Exploring substitutions in a minibinder against FliT

The target is the flagellar protein FliT from Nitrospira, or possibly one domain of it. The site is a long, mostly helical surface where hydrophobic side chains lie among charged and polar ones.

Target sequence: MNSTGANAQEDILRLTQTAAEAAALGQWDAVAQCYDERGALLATMQTPVQKASHLLKLDEQIRDRVRTVHAVLATLLGEAAATRQRLQGLHQRLGGQPSTVVTVSMKA

Starting minibinder, 88 residues: DDDDEDEEEEEEEELEELIKNSIEILAMILISIGLFKIRKLAEKGKVSNESDKILKIIELVFGGGDPDIEVLIEIIEALEEFLEKAEA

Backbone model:
Amino acid sequence: MNSTGANAQEDILRLTQTAAEAAALGQWDAVAQCYDERGALLATMQTPVQKASHLLKLDEQIRDRVRTVHAVLATLLGEAAATRQRLQGLHQRLGGQPSTVVTVSMKA
Amino acid sequence: DDDDEDEEEEEEEELEELIKNSIEILAMILISIGLFKIRKLAEKGKVSNESDKILKIIELVFGGGDPDIEVLIEIIEALEEFLEKAEA
């Protein structure tokens, strides 16, 4: 059945749903590929996007997951710096050599 | 007129928002990859002299809103510069 734009509409929906599933599994390379392909299809669209509200809601869910990943990674970086500073302090108290104590604590 | 032109403008705004989301989410994923690489370097002890840049990146991530594309690009450029120096 020849339906102008129907395959693109189906592909845009499929890619966004696949991206949501990949994001739930932490497969960020797959999410990026889905959005890259979706962007190319959207750039050539000559018809209104079907189910745009649903697609926008999926986008927000995916954005939320990425923001959570950012927060987790930032927290882990801060905890690693704090732990290193604590170990260096203990080393100095046990008569160890003073070393460069250049650490970053994001949350005191 | 209200019916036809308002509907066409709304449809164009939805298309533009979807395109914008594709770009922004892709940029956010690149930032996630960069943060992950910094974490791996931190495990090897290779990030201590760049703490001000890492703190600035973390502040942008926790900035309390959806960063616009200009802020996302600034974060990506900071990550790329940091990783290039750390891997050289």
């Amino acid at each position: 059945m020849n339906s102008t734009g129907a395959n693109a509409q189906e592909d845009i929906l499929r890619l966004t749903q696949t991206a949501a599933e990949a994001a739930a599994l932490g497969q960020w390379d797959a999410v990026a590929q889905c959005y890259d392909e979706r962007g190319a299809l959207l750039a050539t669209m000559q018809t209104p996007v079907q189910k745009a509200s649903h697609l926008l809601k999926l986008d927000e869910q995916i954005r939320d997951r990425v923001r959570t990943v950012h927060a987790v990674l930032a927290t882990l970086l801060g905890e690693a710096a704090a732990t290193r500073q604590r170990l260096q302090g203990l080393h100095q108290r046990l008569g160890g050599q003073p070393s460069t104590v250049v650490t970053v604590s994001m949350k005191a | 007129d209200d019916d036809d032109e308002d509907e066409e403008e709304e449809e164009e705004e939805e298309l533009e928002e979807l395109i914008k989301n594709s770009i922004e989410i892709l940029a956010m994923i690149l930032i996630s990859i960069g943060l992950f690489k910094i974490r791996k370097l931190a495990e090897k002890g290779k990030v201590s002299n760049e703490s001000d840049k890492i703190l600035k990146i973390i502040e942008l991530v926790f900035g309390g809103g959806d960063p616009d594309i200009e802020v996302l690009i600034e974060i990506i450029e900071a990550l790329e510069e940091f990783l290039e120096k750390a891997e050289a």

All structures and changes in binding described here come from computation, and none is an experimental measurement. Each candidate is made from the best design so far, the parent, and compared with it. Substitutions are always in the binder.

Q: Binder L26, in the first helix, rests against FliT A32. What does L26K do?

A: Predicted affinity stays about the same, so the parent stands. The lysine forms a salt bridge with FliT D36 and the binder shifts position, perhaps trading one useful contact for another.

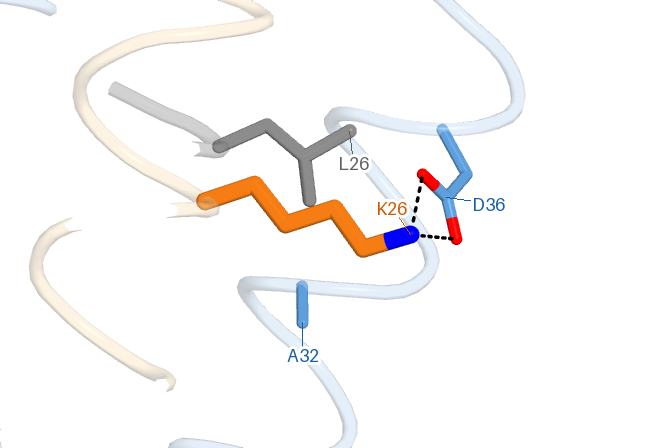
L26K near FliT A32 and D36, with the old side chain gray, the new one orange and target residues blue. Each close-up shows one of several predicted models, with close polar atoms joined by dashes; the discussion ignores those that don't recur across predictions.

Q: In the same helix, E11 touches FliT P48, I25 meets FliT Y35 and D59, and S32 hydrogen-bonds to FliT H70. What happens with E11D, I25L and S32I together?

A: Predicted affinity increases, and this candidate becomes the parent. D11 and L25 keep the old partners, with L25 also reaching FliT R63. I32 exchanges the hydrogen bond for packing against FliT W28, V66 and V69. Nearby, binder I33 gains FliT W28 and D29, while binder M28 loses FliT R63. Covering the hydrophobic patch plausibly helps, but no single substitution can take the credit.

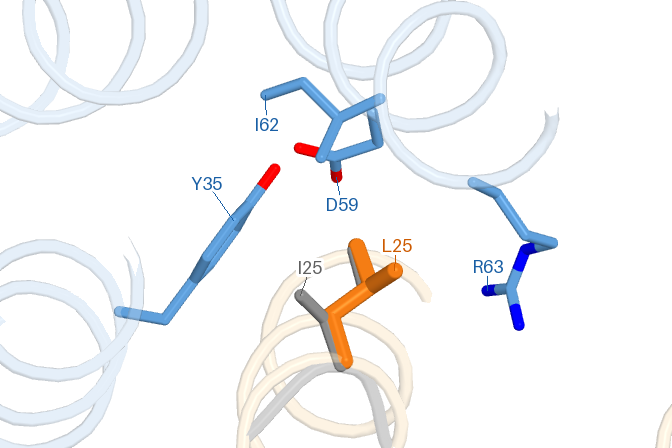
I25L with FliT Y35, D59, I62 and R63.

Q: With I32 now against FliT W28, V66 and V69, how does I32V fare?

A: Predicted binding hardly changes, and isoleucine stays. Valine touches FliT W28, V69 and H70, and binder M28 regains FliT R63. Either branched hydrophobic residue seems to suit this patch.

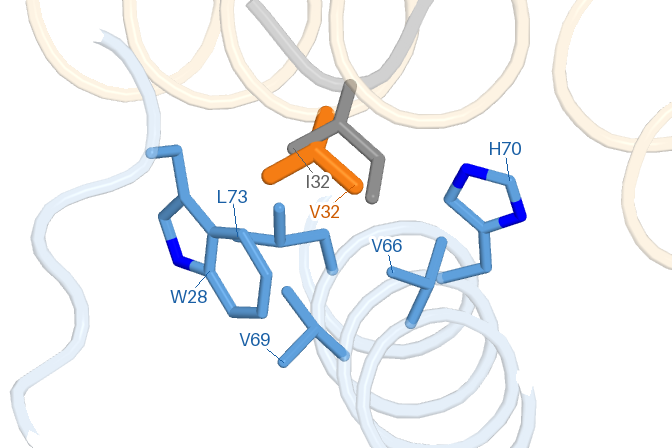
I32V with FliT W28, V66, V69, H70 and L73.

Q: One turn earlier, binder M28 leans on FliT V66. What about M28K?

A: The parent is kept, as predicted affinity is similar. Lysine still touches V66 and has a backbone hydrogen bond with FliT H70, but its positive charge lies near FliT R63, which may offset any benefit.

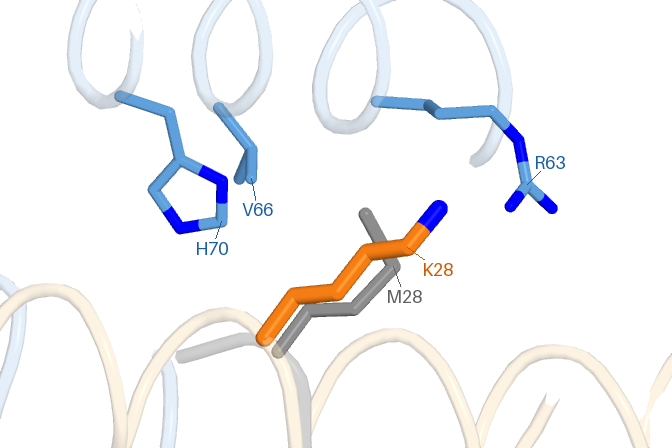
M28K with FliT R63, V66 and H70.

Q: In the second helix, binder L55 contacts FliT L77. What follows from L55F?

A: It is predicted to leave binding much as it was, and is not adopted. The ring lies against FliT G78 and A81 instead, apparently an even exchange.

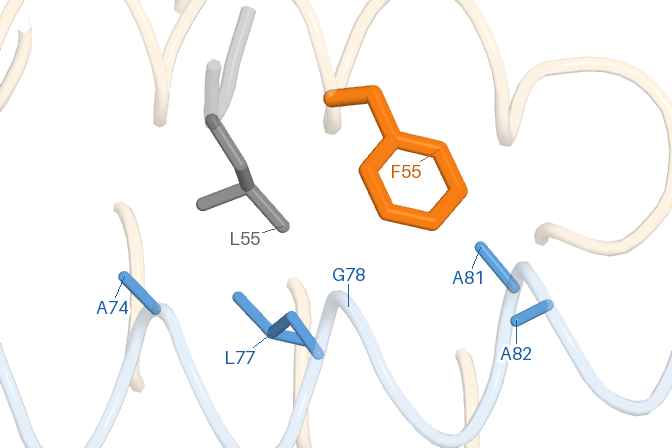
L55F with FliT A74, L77, G78, A81 and A82.

Q: N49, also in the second helix, has no lasting contact with FliT. What does N49R do?

A: Predicted affinity holds level, so asparagine remains. Arginine finds no consistent partner either, which probably explains the result.

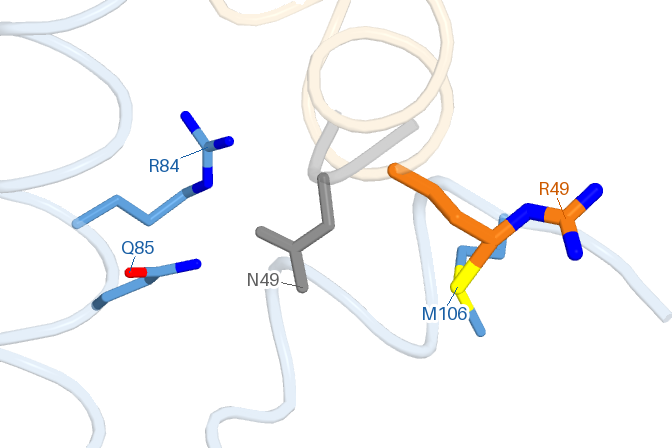
N49R with FliT R84, Q85 and M106.

Q: Back in the first helix, I19 sits against FliT L42. How does I19M compare?

A: This candidate roughly matches the parent in predicted affinity and is set aside. Methionine keeps L42 and adds FliT A43, but the extra reach seems worth little.

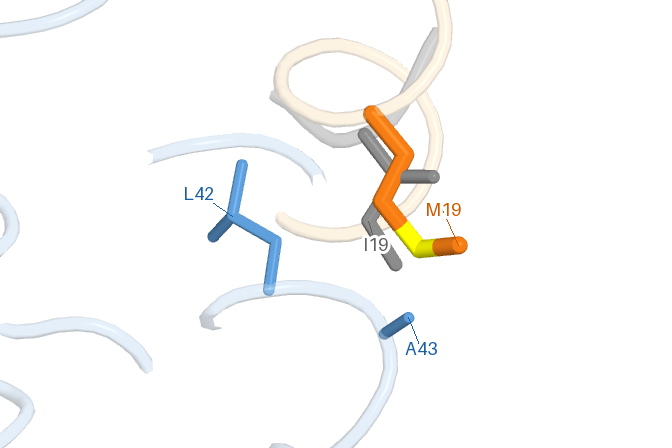
I19M with FliT L42 and A43.

Q: Binder R39, late in the first helix, only grazes FliT L76 and L77. What happens with R39I?

A: Little changes in predicted binding, and arginine stays. Isoleucine settles against L77, a reasonable hydrophobic pairing that brings no evident advantage.

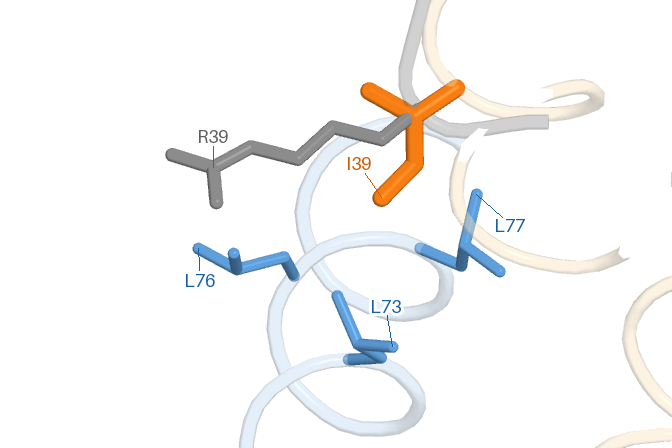
R39I with FliT L73, L76 and L77.

Q: A turn earlier, L35 presses against FliT L73. What is the effect of L35P?

A: Predicted affinity decreases sharply, and the candidate is dropped. The binder can no longer be placed reliably on FliT. Proline lacks the backbone amide hydrogen that a helix uses for bonding, so it likely distorts the main binding helix.

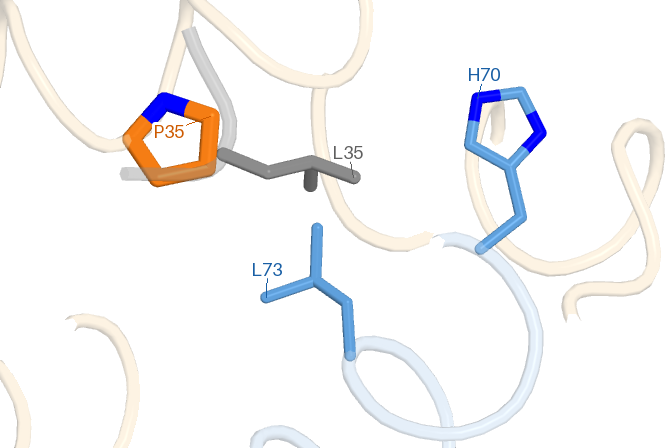
L35P with FliT H70 and L73.

Q: Early in that helix, E14 touches FliT A52. How about E14T?

A: There is no clear change in predicted affinity, so the parent stands. Threonine just brushes FliT A52 and L56, suggesting that close packing here matters little.

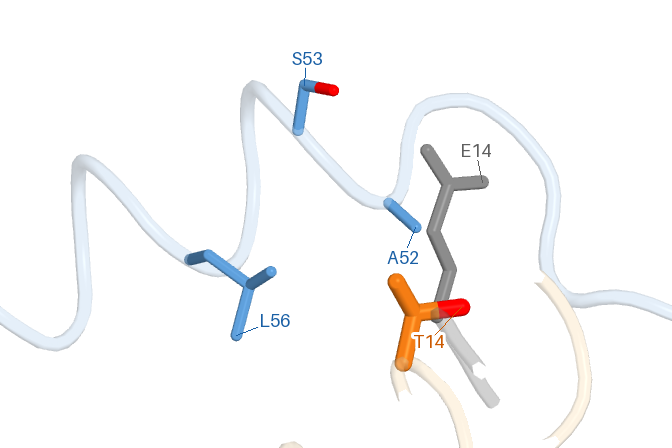
E14T with FliT A52, S53 and L56.

Q: D11 lies against P48 in a FliT loop. What does D11E, a return to the starting residue, do?

A: Predicted binding is about equal, and aspartate is retained. Glutamate touches the same proline. The earlier triple substitution therefore probably owes its gain to I25L, S32I or both.

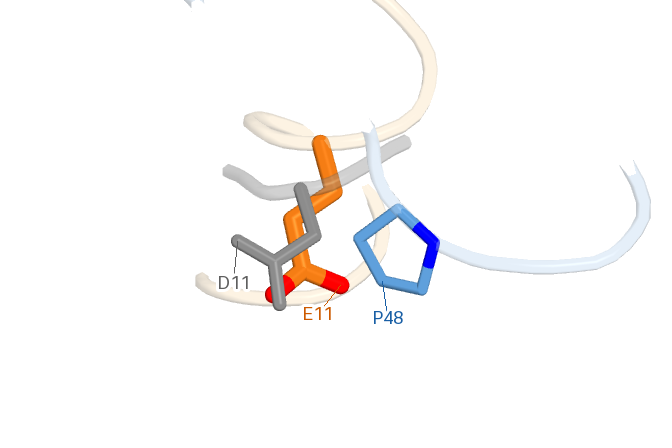
D11E with FliT P48.

Q: S48, in a binder loop, makes glancing contact with FliT R84. What comes of S48N?

A: Predicted affinity scarcely moves, and serine stays. Asparagine has no persistent partner, so the original contact appears dispensable.

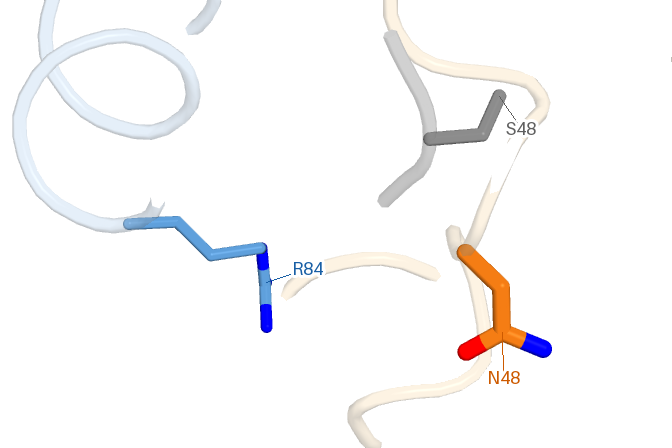
S48N with FliT R84.

Q: E17, in the first helix, rests on FliT L56. How does E17I fare?

A: It is predicted to bind about as well as the parent and is not kept. Isoleucine meets the same leucine, where the carbon chain of glutamate may already provide enough packing.

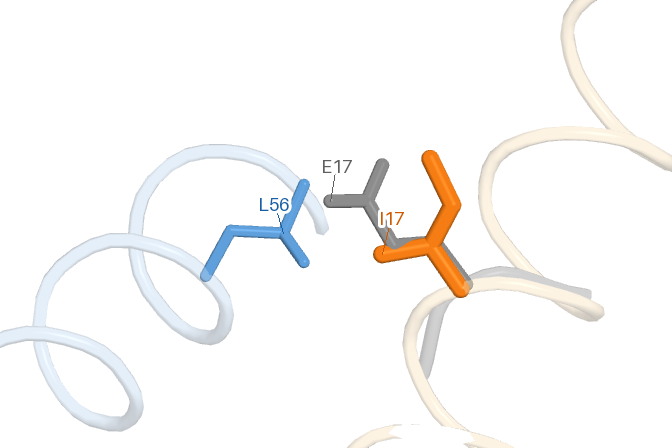
E17I with FliT L56.

Q: Along the first helix, D11 touches FliT P48. L18 nestles among FliT L42, V49, A52, L55 and L56, with a backbone hydrogen bond to FliT R38, and I29 meets FliT W28, V31, A32 and Y35. What do D11M, L18Q and I29K do together?

A: They are predicted to weaken binding greatly and are discarded. No reliable bound arrangement emerges, so the new contacts are unknown. Putting polar glutamine and charged lysine into hydrophobic clusters is the likely cause, although the three substitutions are not tested separately.

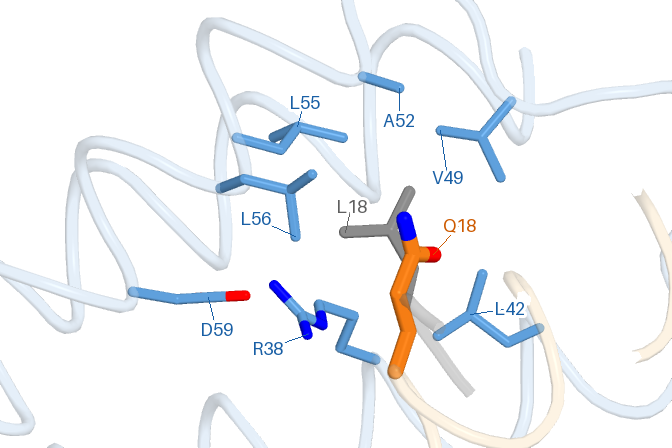
L18Q with FliT R38, L42, V49, A52, L55, L56 and D59.

Q: Binder I38, late in the first helix, contacts FliT L77. What about I38L?

A: Predicted affinity increases, making this the new parent. Leucine only skims L77, so the contacts do not explain the gain. Its greater tendency to form a helix is one possibility.

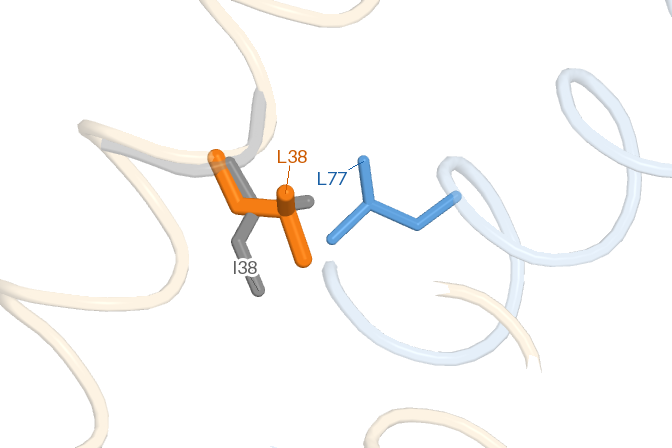
I38L with FliT L77.

Q: F62, in the second helix, lies against FliT H70. What does F62L change?

A: Predicted affinity is much the same, and phenylalanine remains. Leucine meets FliT A71 and A74 instead. Binder M28 and L38 gain contacts while binder L26 and I29 lose some, so the effects may cancel.

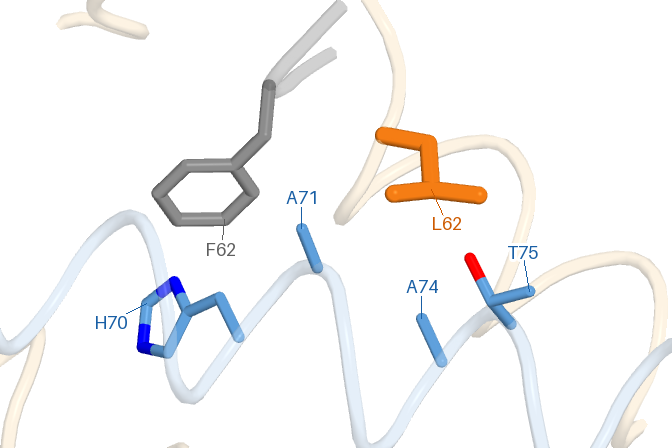
F62L with FliT H70, A71, A74 and T75.

Q: One turn earlier, I58 lightly touches FliT H70. What happens with I58S?

A: The substitution is predicted to strengthen binding and is carried forward. Serine hydrogen-bonds to H70. Binder L38, R39 and L55 gain packing against FliT L77, L76 and A74, respectively, while binder D66 loses its salt bridge with FliT R67. A small hydroxyl-bearing side chain may both suit the histidine and let the helices settle closer.

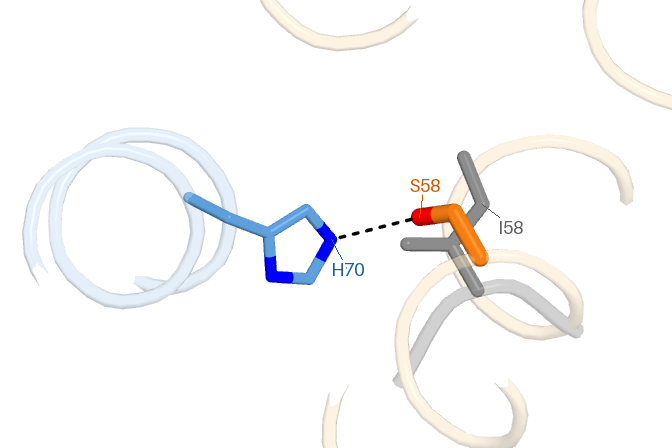
I58S with FliT H70.

The best design overall carries E11D, I25L, S32I, I38L and I58S. Its predicted affinity is far higher than that of the starting binder, and its interface is modelled with confidence.

Final sequence: DDDDEDEEEEDEEELEELIKNSIELLAMILIIIGLFKLRKLAEKGKVSNESDKILKISELVFGGGDPDIEVLIEIIEALEEFLEKAEA

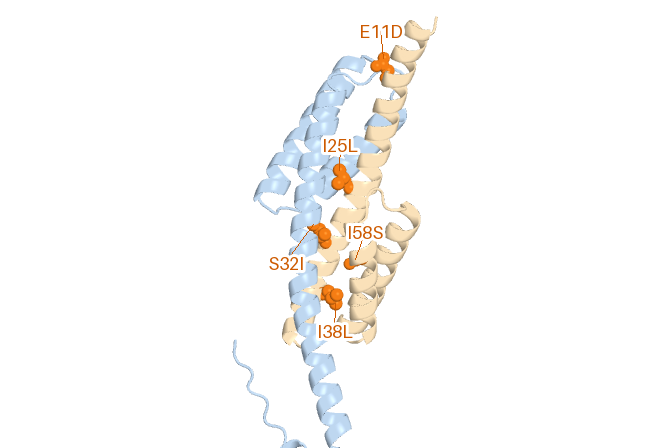
The final complex, with FliT pale blue, the binder pale orange and side chains that differ from the start as orange spheres.

The predictions favor an unbroken helix with a long hydrophobic face. Binder L15, L18 and I19 cover the area around FliT L42, and binder L25 lies against FliT Y35. Binder I29, I32, I33 and F36 gather around FliT W28, while binder L35 and L38 meet FliT L77. Isoleucine or valine serves at position 32, and leucine is preferred to isoleucine at 38.

Polar contacts accompany this face in the model. Binder S22 bonds to FliT R38, binder N21 to FliT D59 and R63, and binder E24 and D52 pair with FliT R63 and R84, respectively, though none of these binder positions is varied. At position 58, facing FliT H70, the predictions favor a small hydrogen-bonding serine over isoleucine.

They argue against proline within the binding helix and, less directly, against polar or charged side chains at positions 18 and 29. An added salt bridge or hydrophobic contact does not by itself ensure higher predicted affinity.